# Nanobody substitutions at the surface of a DUF3791 protein

The starting design was a nanobody set against a mostly helical, acid-rich surface of a DUF3791 domain-containing protein from Bacillota. Every structure and every effect on binding described here was computed, not measured.

Target sequence: MDKMMCESKELEFAIFCIENIASRLHVDAQKVYVTLSEQTNILKDYIIPEYEVLHTQSKDYIVDDIIDVMHERGVKL

Starting nanobody: EVQLLESGGGEVQPGGSLRLSCAASGFAISSYAVSWYRQAPGKQREWVSIILRRGALKYAESVKGRFTISRDNAKNTLYLQMSSLRAEDTAVYYCARRKAGTGSSPSEENFYWGQGTLVTVKP

Here is the predicted structure of the unmutated complex.
């Protein structure tokens, strides 16, 4: 579980992404979480694996990028 | 299935240039971060450069100013333009993409790899 899920820094990054997408789109963070982790696998398949390259980018870059991934996978908030 | 195929390696004199190519199949190269790594004889594989989905670029300090990563989304191909080559750049060069569902660990098992292409910079 611990090795497969993520380290604390990856979890903090995931929370950062969720909260900033929620702020950008004016939706509840819970709805963003459900979208990224339950309706899709974007959290496990993209956000967490790409932590090392994404976390160094600007907030706007990160949010834009993840929203693009959501749209590519057929999800809109 | 995800496949990566490097080409363009060869022998070159110091100060010379080469362009490496990596043909991707099984995924759209524009949809993932894709990277170059290299492995010199007797050494561990090391990261060289990466291009992110939205086009942000990063380079290892040892290659900044000499190497340029790029891609052609229509050809589904990643490139590495190498210039001002040095003997220490001699290595097998690999392109790579991280596997889905892995953590962020740099372990080689978490990436798809190509077969590699050899770059030799003559002494």
């Amino acid at each position: 579980m611990d090795k497969m899920m993520c380290e604390s820094k990856e979890l903090e990054f995931a929370i950062f992404c969720i909260e900033n997408i929620a702020s950008r789109l004016h939706v509840d963070a819970q709805k963003v979480y459900v979208t990224l982790s339950e309706q899709t696998n974007i959290l496990k398949d993209y956000i967490i694996p790409e932590y090392e390259v994404l976390h160094t980018q600007s907030k706007d870059y990160i949010v834009d990028d993840i929203i693009d991934v959501m749209h590519e996978r057929g999800v809109k908030l | 299935e995800v496949q990566l195929l490097e080409s363009g390696g060869g022998e070159v004199q110091p100060g010379g240039s080469l362009r490496l190519s990596c043909a991707a199949s099984g995924f759209a190269i524009s949809s993932y971060a894709v990277s170059w790594y290299r492995q010199a004889p007797g050494k561990q594989r090391e990261w060289v450069s990466i291009i992110l989905r939205r086009g942000a670029l990063k380079y290892a300090e040892s290659v900044k100013g000499r190497f340029t990563i790029s891609r052609d989304n229509a050809k589904n191909t990643l490139y590495l333009q190498m210039s001002s080559l040095r003997a220490e750049d001699t290595a097998v060069y690999y392109c790579a993409r991280r596997k889905a569902g892995t953590g962020s660990s740099p372990s080689e098992e978490n990436f798809y790899w190509g077969q590699g292409t050899l770059v030799t910079v003559k002494p």

Numbering runs sequentially along each chain and follows no antibody scheme. Of the three binding loops, CDR2 supplied most of the interface. Its I50, L52 and A56 covered a patch formed by target V53, Q57 and Y61, its R53 and R54 paired with target carboxylates, and its K58 hydrogen-bonded to target T56. From CDR3, R98, A100, G101 and S104 reached target P49, D45, K44 and E10, respectively.

## Trial 1: R54A

The R54A mutant was classed as reducing predicted affinity relative to the start, which remained the running best. In CDR2, R54 had lain against target Y61, D64 and D65, with a backbone hydrogen bond to Y61 and a salt bridge to D68. The variant had no reliable pose, plausibly because alanine offers neither the reach nor the charge of arginine.

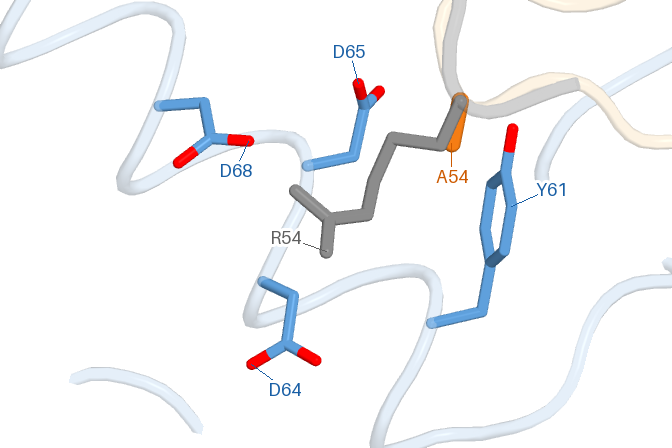
R54A laid onto the earlier pose, with the old side chain gray, the new one orange, and target Y61, D64, D65 and D68 blue. The close-ups each come from a single predicted structure, whose polar contacts are dashed; the discussion ignores those that don't recur across predictions.

## Trial 2: G101W

What G101W did to predicted binding was weaken it. This CDR3 glycine had shared a backbone-to-backbone hydrogen bond with target K44. Such a close approach may leave little room for an indole ring, although the variant could not be placed well enough to confirm that.

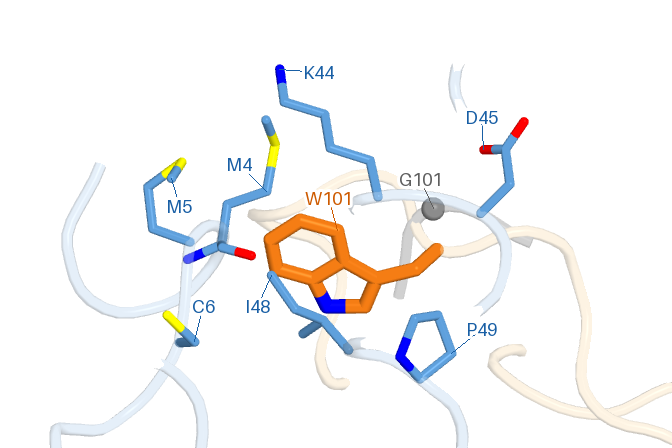
G101W overlaid on the earlier pose, near target M5, K44, D45, I48 and P49.

## Trial 3: G103T

Following G103T, the target was predicted to be bound better, and the variant became the running best. In CDR3, G103 had only brushed target E10, I48 and P49, and threonine merely grazed P49, so the contacts do not explain the gain. Its branched side chain may have restrained a flexible loop.

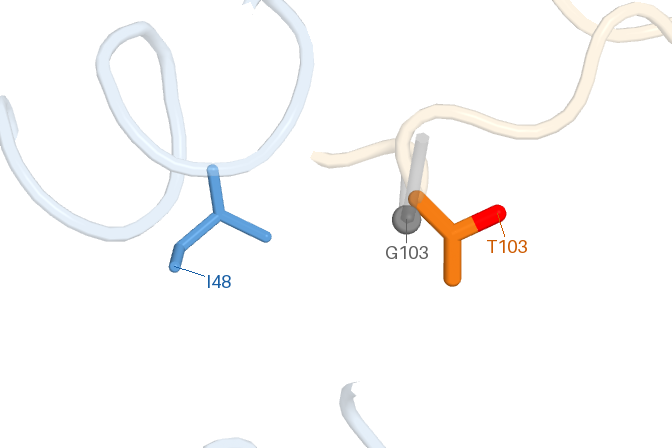
G103T beside target I48.

## Trial 4: L52F/A56S/G101S/S104T

The computed classification of L52F/A56S/G101S/S104T was affinity-reducing, and the set was dropped. Binder L52 and A56 had both rested on target Y61, binder G101 now only skimmed the surface, and binder S104 had hydrogen-bonded to target E10. With two loops altered and no dependable pose, the loss could not be assigned to one substitution.

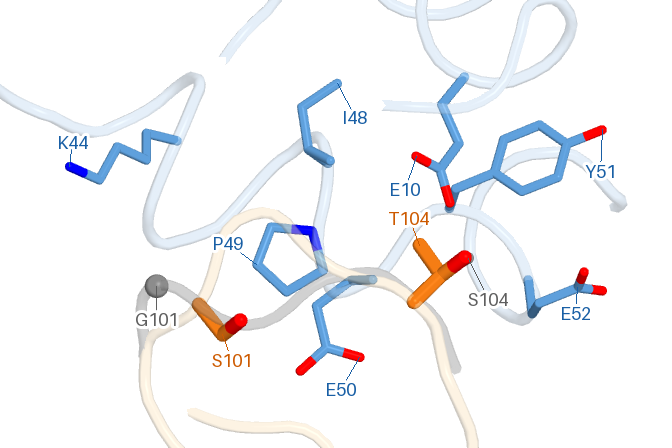
S104T and G101S overlaid on the earlier pose, near target E10, K44, P49 and Y51.

## Trial 5: T103F

The effect of T103F was to weaken predicted binding greatly. Binder T103 had made only glancing contact with target P49, yet phenylalanine left the complex without a credible arrangement. Since glycine and threonine had both been accommodated, the ring was probably too bulky for this part of CDR3. Threonine stayed.

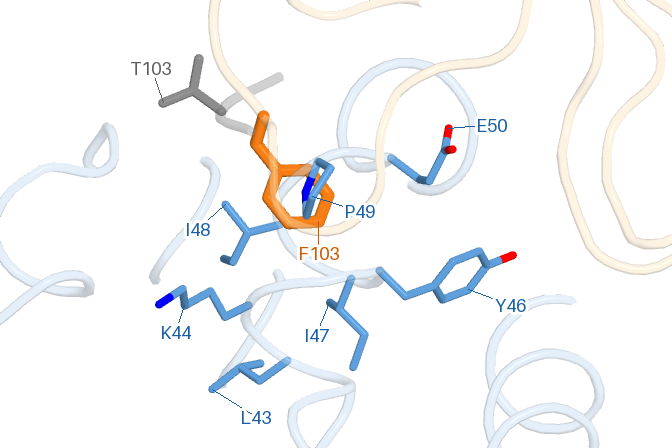
T103F overlaid on the earlier pose, near target Y46, I47, I48 and P49.

## Trial 6: R54G

After R54G, the target was expected to be bound far worse than by the running best. Glycine removed the whole side chain that had run along target Y61 to the charge of D68, and it may also have loosened CDR2. No trustworthy pose emerged.

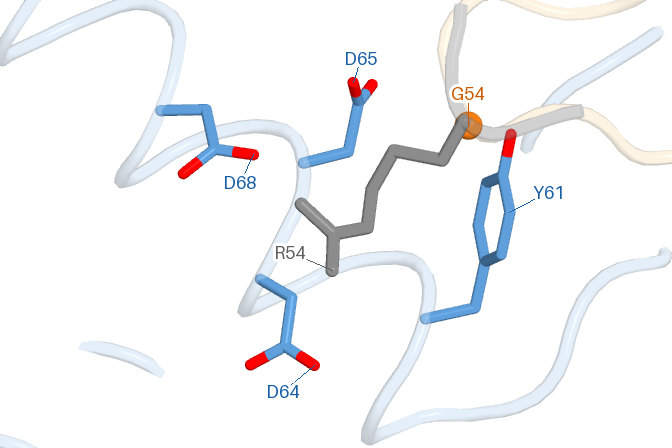
R54G overlaid on the earlier pose, with target Y61, D64, D65 and D68.

## Trial 7: R54H

The R54H mutant was classed as strongly reducing predicted affinity, and its placement was uncertain. Histidine is polar and sizeable, but shorter than arginine and mostly uncharged at neutral pH. It was probably a poor partner for target D68, suggesting that filling the space was not enough.

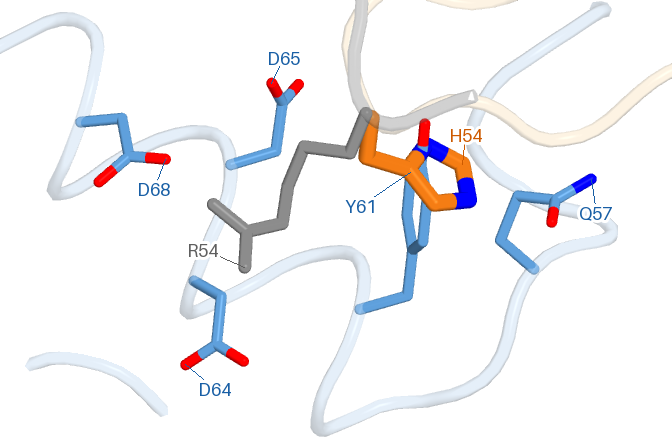
R54H overlaid on the earlier pose, with target Q57, Y61, D64, D65 and D68.

## Trial 8: R98H

What R98H did to modelled binding was weaken it, so arginine was retained. From CDR3, R98 had leaned on target P49 and hydrogen-bonded to its backbone. Histidine may be too short to reach that carbonyl, though the variant's pose was too doubtful to show this.

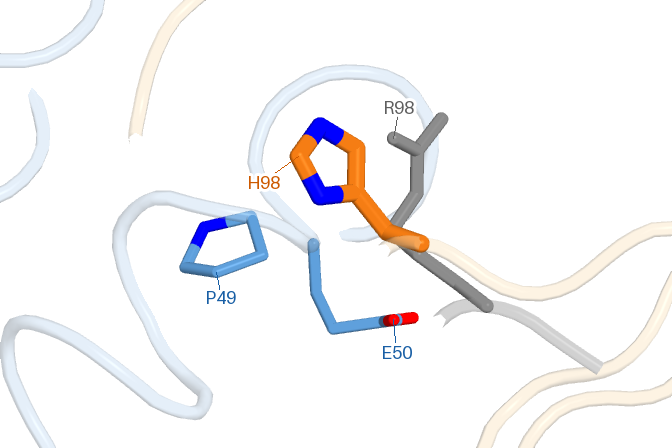
R98H with target P49 and E50.

## Trial 9: A33P

Following A33P, the target was predicted to be bound far better than by the running best, and the substitution was carried forward. In CDR1, alanine had scarcely reached target E50. Proline nestled against target Y46, E50 and V53, and binder R98 gained contact with target E50 too. The compact ring probably filled a gap, and its restricted backbone may have steadied the loop.

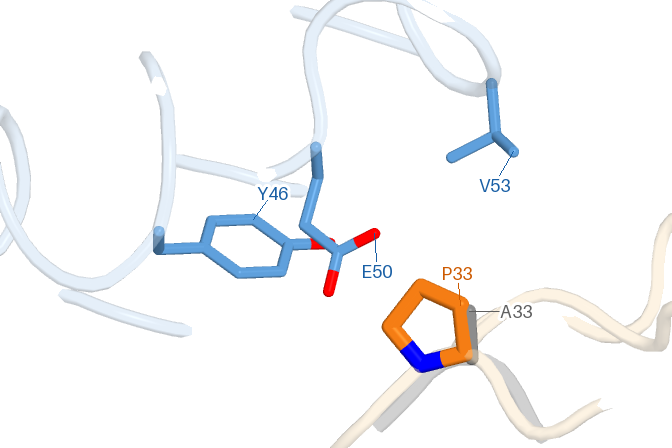
A33P with target Y46, E50 and V53.

## Trial 10: S31T/Y32S/G55A/A100P

The computed classification of S31T/Y32S/G55A/A100P was affinity-enhancing, making this the running best. Binder positions 31 in CDR1 and 55 in CDR2 still only grazed target E72 and Y61, respectively. Binder position 32 lost a faint contact with target R73, while P100 in CDR3 rested on target D45 as alanine had. These contacts do not account for the gain. Stiffer loops are a possible cause, but no single substitution can be credited.

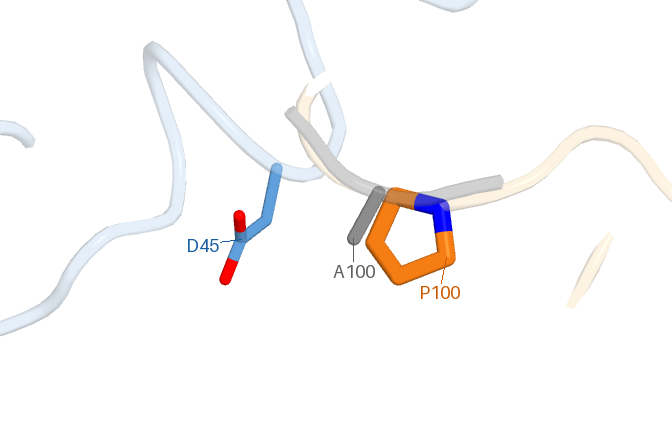
A100P beside target D45.

## Trial 11: R53K/R54N/R98M/G101L

Together, R53K/R54N/R98M/G101L weakened predicted binding severely. Binder R53 had formed salt bridges with target D65 and E72, binder R54 by now bridged target D64 as well as D68, and binder R98 had bonded to the backbone of target P49. The variant, which found no convincing pose, shed two positive charges and added bulk at G101. Either could have hurt, but their shares are unknown.

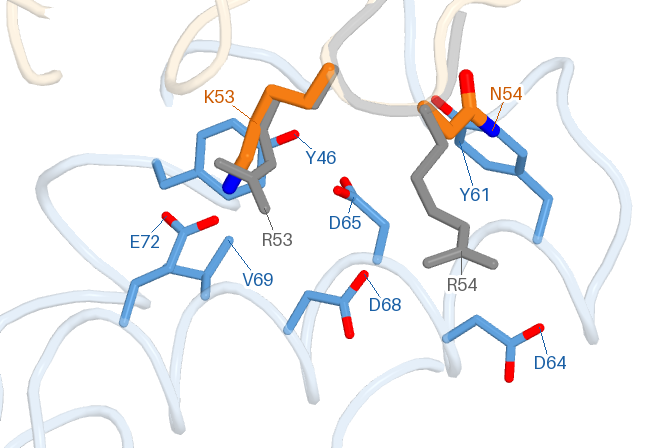
R53K and R54N overlaid on the earlier pose, with target Y61, D64, D65, D68 and E72.

## Trial 12: S104T

With S104T, the target was expected to be bound far worse than by the running best. In CDR3, serine had hydrogen-bonded to target E10 through both backbone and side chain. Threonine kept the side-chain bond and pressed against target E10 and P49, but the backbone bond disappeared, as did the packing of binder P100 against target D45. The extra methyl group apparently shifted the loop, costing more than its new contacts returned.

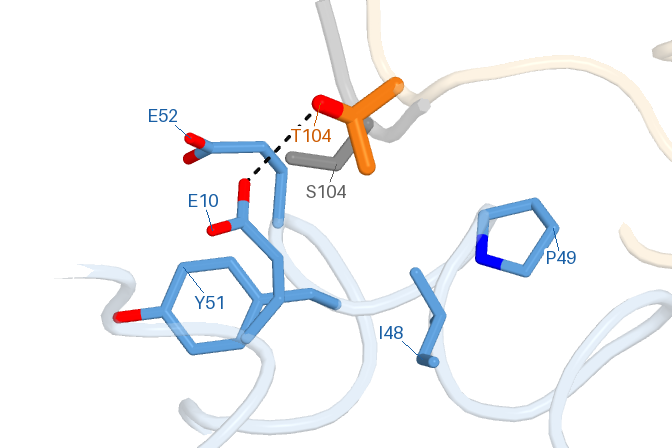
S104T with target E10, I48, P49, Y51 and E52.

## Trial 13: T31H

The T31H mutant was predicted to be about affinity-neutral, and the running best kept threonine. In CDR1, histidine lay against target E72, which threonine had hardly reached. The added contact brought no evident benefit, perhaps because it only offset the cost of displacing water from polar groups.

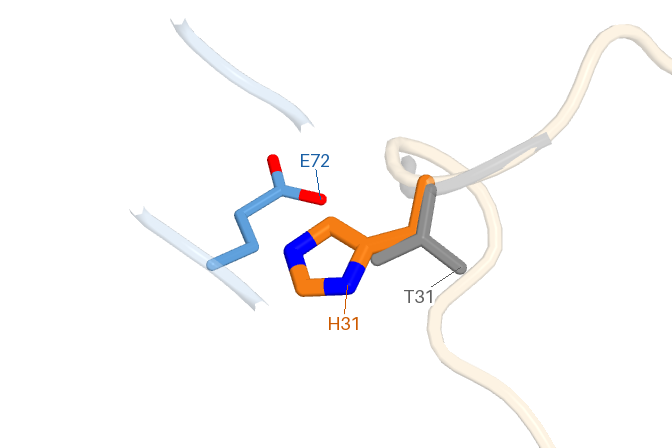
T31H beside target E72.

## Trial 14: R54Y

What R54Y did to predicted binding was weaken it sharply. Tyrosine might in principle stack on target Y61, but it cannot replace arginine's salt bridges to target D64 and D68, and the variant could not be reliably positioned. As with alanine, glycine and histidine, the likely problem was the lack of a long, positively charged side chain.

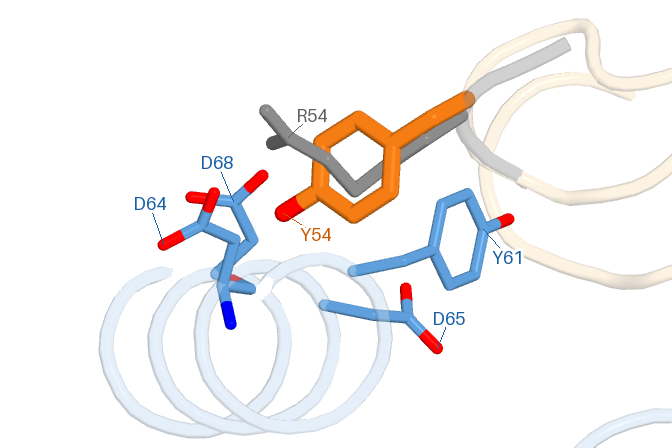
R54Y overlaid on the earlier pose, with target Y61, D64, D65 and D68.

## Trial 15: L52F

Following L52F, the target was predicted to be bound far worse than by the running best. In CDR2, phenylalanine touched the same target residues as leucine, V53, Q57 and Y61, so the contacts alone leave the loss unexplained. A larger, flat ring may fit this patch less well than a branched aliphatic chain.

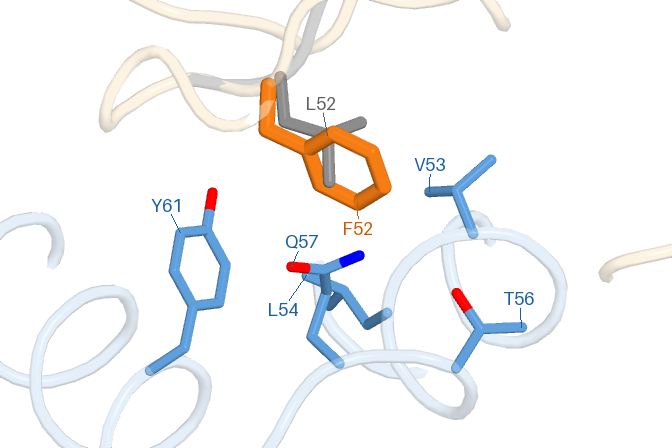
L52F with target V53, L54, T56, Q57 and Y61.

## Trial 16: P33Y/R53K/R54N/R98H

The computed classification of P33Y/R53K/R54N/R98H was strongly affinity-reducing. A large ring replaced the binder proline seated against target Y46 and E50, the arginines facing the target's acidic helix and P49 were exchanged, and no clear pose remained. R98H had already been unfavorable alone and may have contributed, but the other substitutions were not isolated.

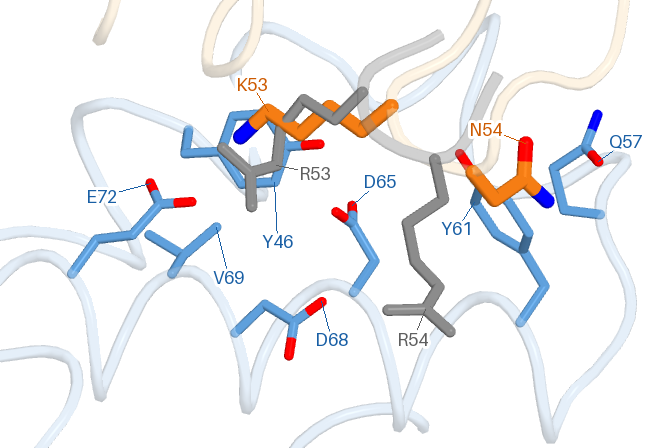
R53K and R54N overlaid on the earlier pose, with target Y46, Y61, D65, D68 and E72.

## Trial 17: P33R/R53K/R54H/P100K

The effect of P33R/R53K/R54H/P100K was to weaken modelled binding greatly. Long cationic chains replaced the binder prolines beside target E50 and D45, while both salt-bridging CDR2 arginines were changed. The pose was uncertain, and R54H alone had already carried a large predicted penalty. Raising the overall positive charge did not compensate, which suggests that its placement mattered more.

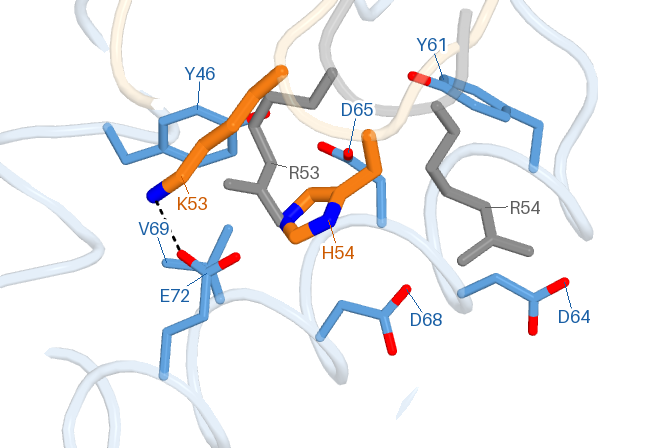
R53K and R54H with target Y61, D64, D65, D68 and E72.

## The overall best design

The best design came from trial 10 and carried S31T/Y32S/A33P/G55A/A100P/G103T. Its predicted binding was far better than that of the start, and its interface was modelled with moderate confidence.

Final nanobody: EVQLLESGGGEVQPGGSLRLSCAASGFAISTSPVSWYRQAPGKQREWVSIILRRAALKYAESVKGRFTISRDNAKNTLYLQMSSLRAEDTAVYYCARRKPGTTSSPSEENFYWGQGTLVTVKP

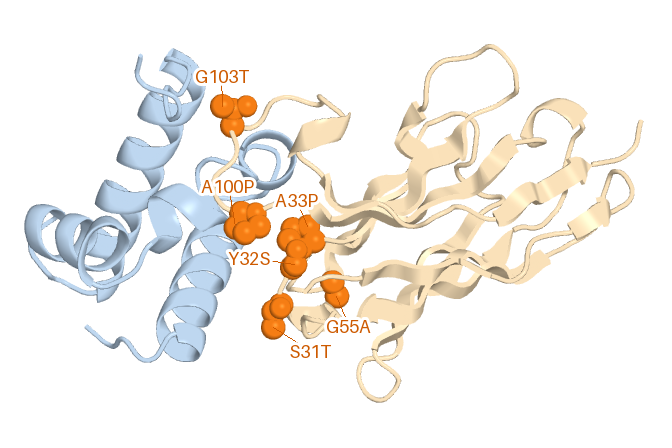
The whole final complex, with the target pale blue, the binder pale orange, and side chains that differ from the start as orange spheres.

## What this target wants from a binder

The predictions favor long, positively charged side chains in CDR2 facing target D64, D65, D68 and E72. The case is strongest for binder R54, where every replacement fared worse. Binder R53 also formed salt bridges, but was never changed alone. Beside them, leucine is preferred to phenylalanine at binder position 52, against target V53, Q57 and Y61. Binder I50, A56 and K58 complete this patch, although their individual preferences were not tested.

In CDR1, the predictions strongly favor proline over alanine at position 33, against target Y46 and E50, while position 31 accepts threonine or histidine. In CDR3, they favor R98 for the backbone of target P49, glycine at 101, threonine at 103, and S104 for its hydrogen bonds to target E10. Binder T31, S32, A55 and P100 are supported as improvements only as a group.

The predictions argue against removing the charge at binder position 54, placing large aromatic rings at 52, 101 or 103, and adding even threonine's methyl group at 104.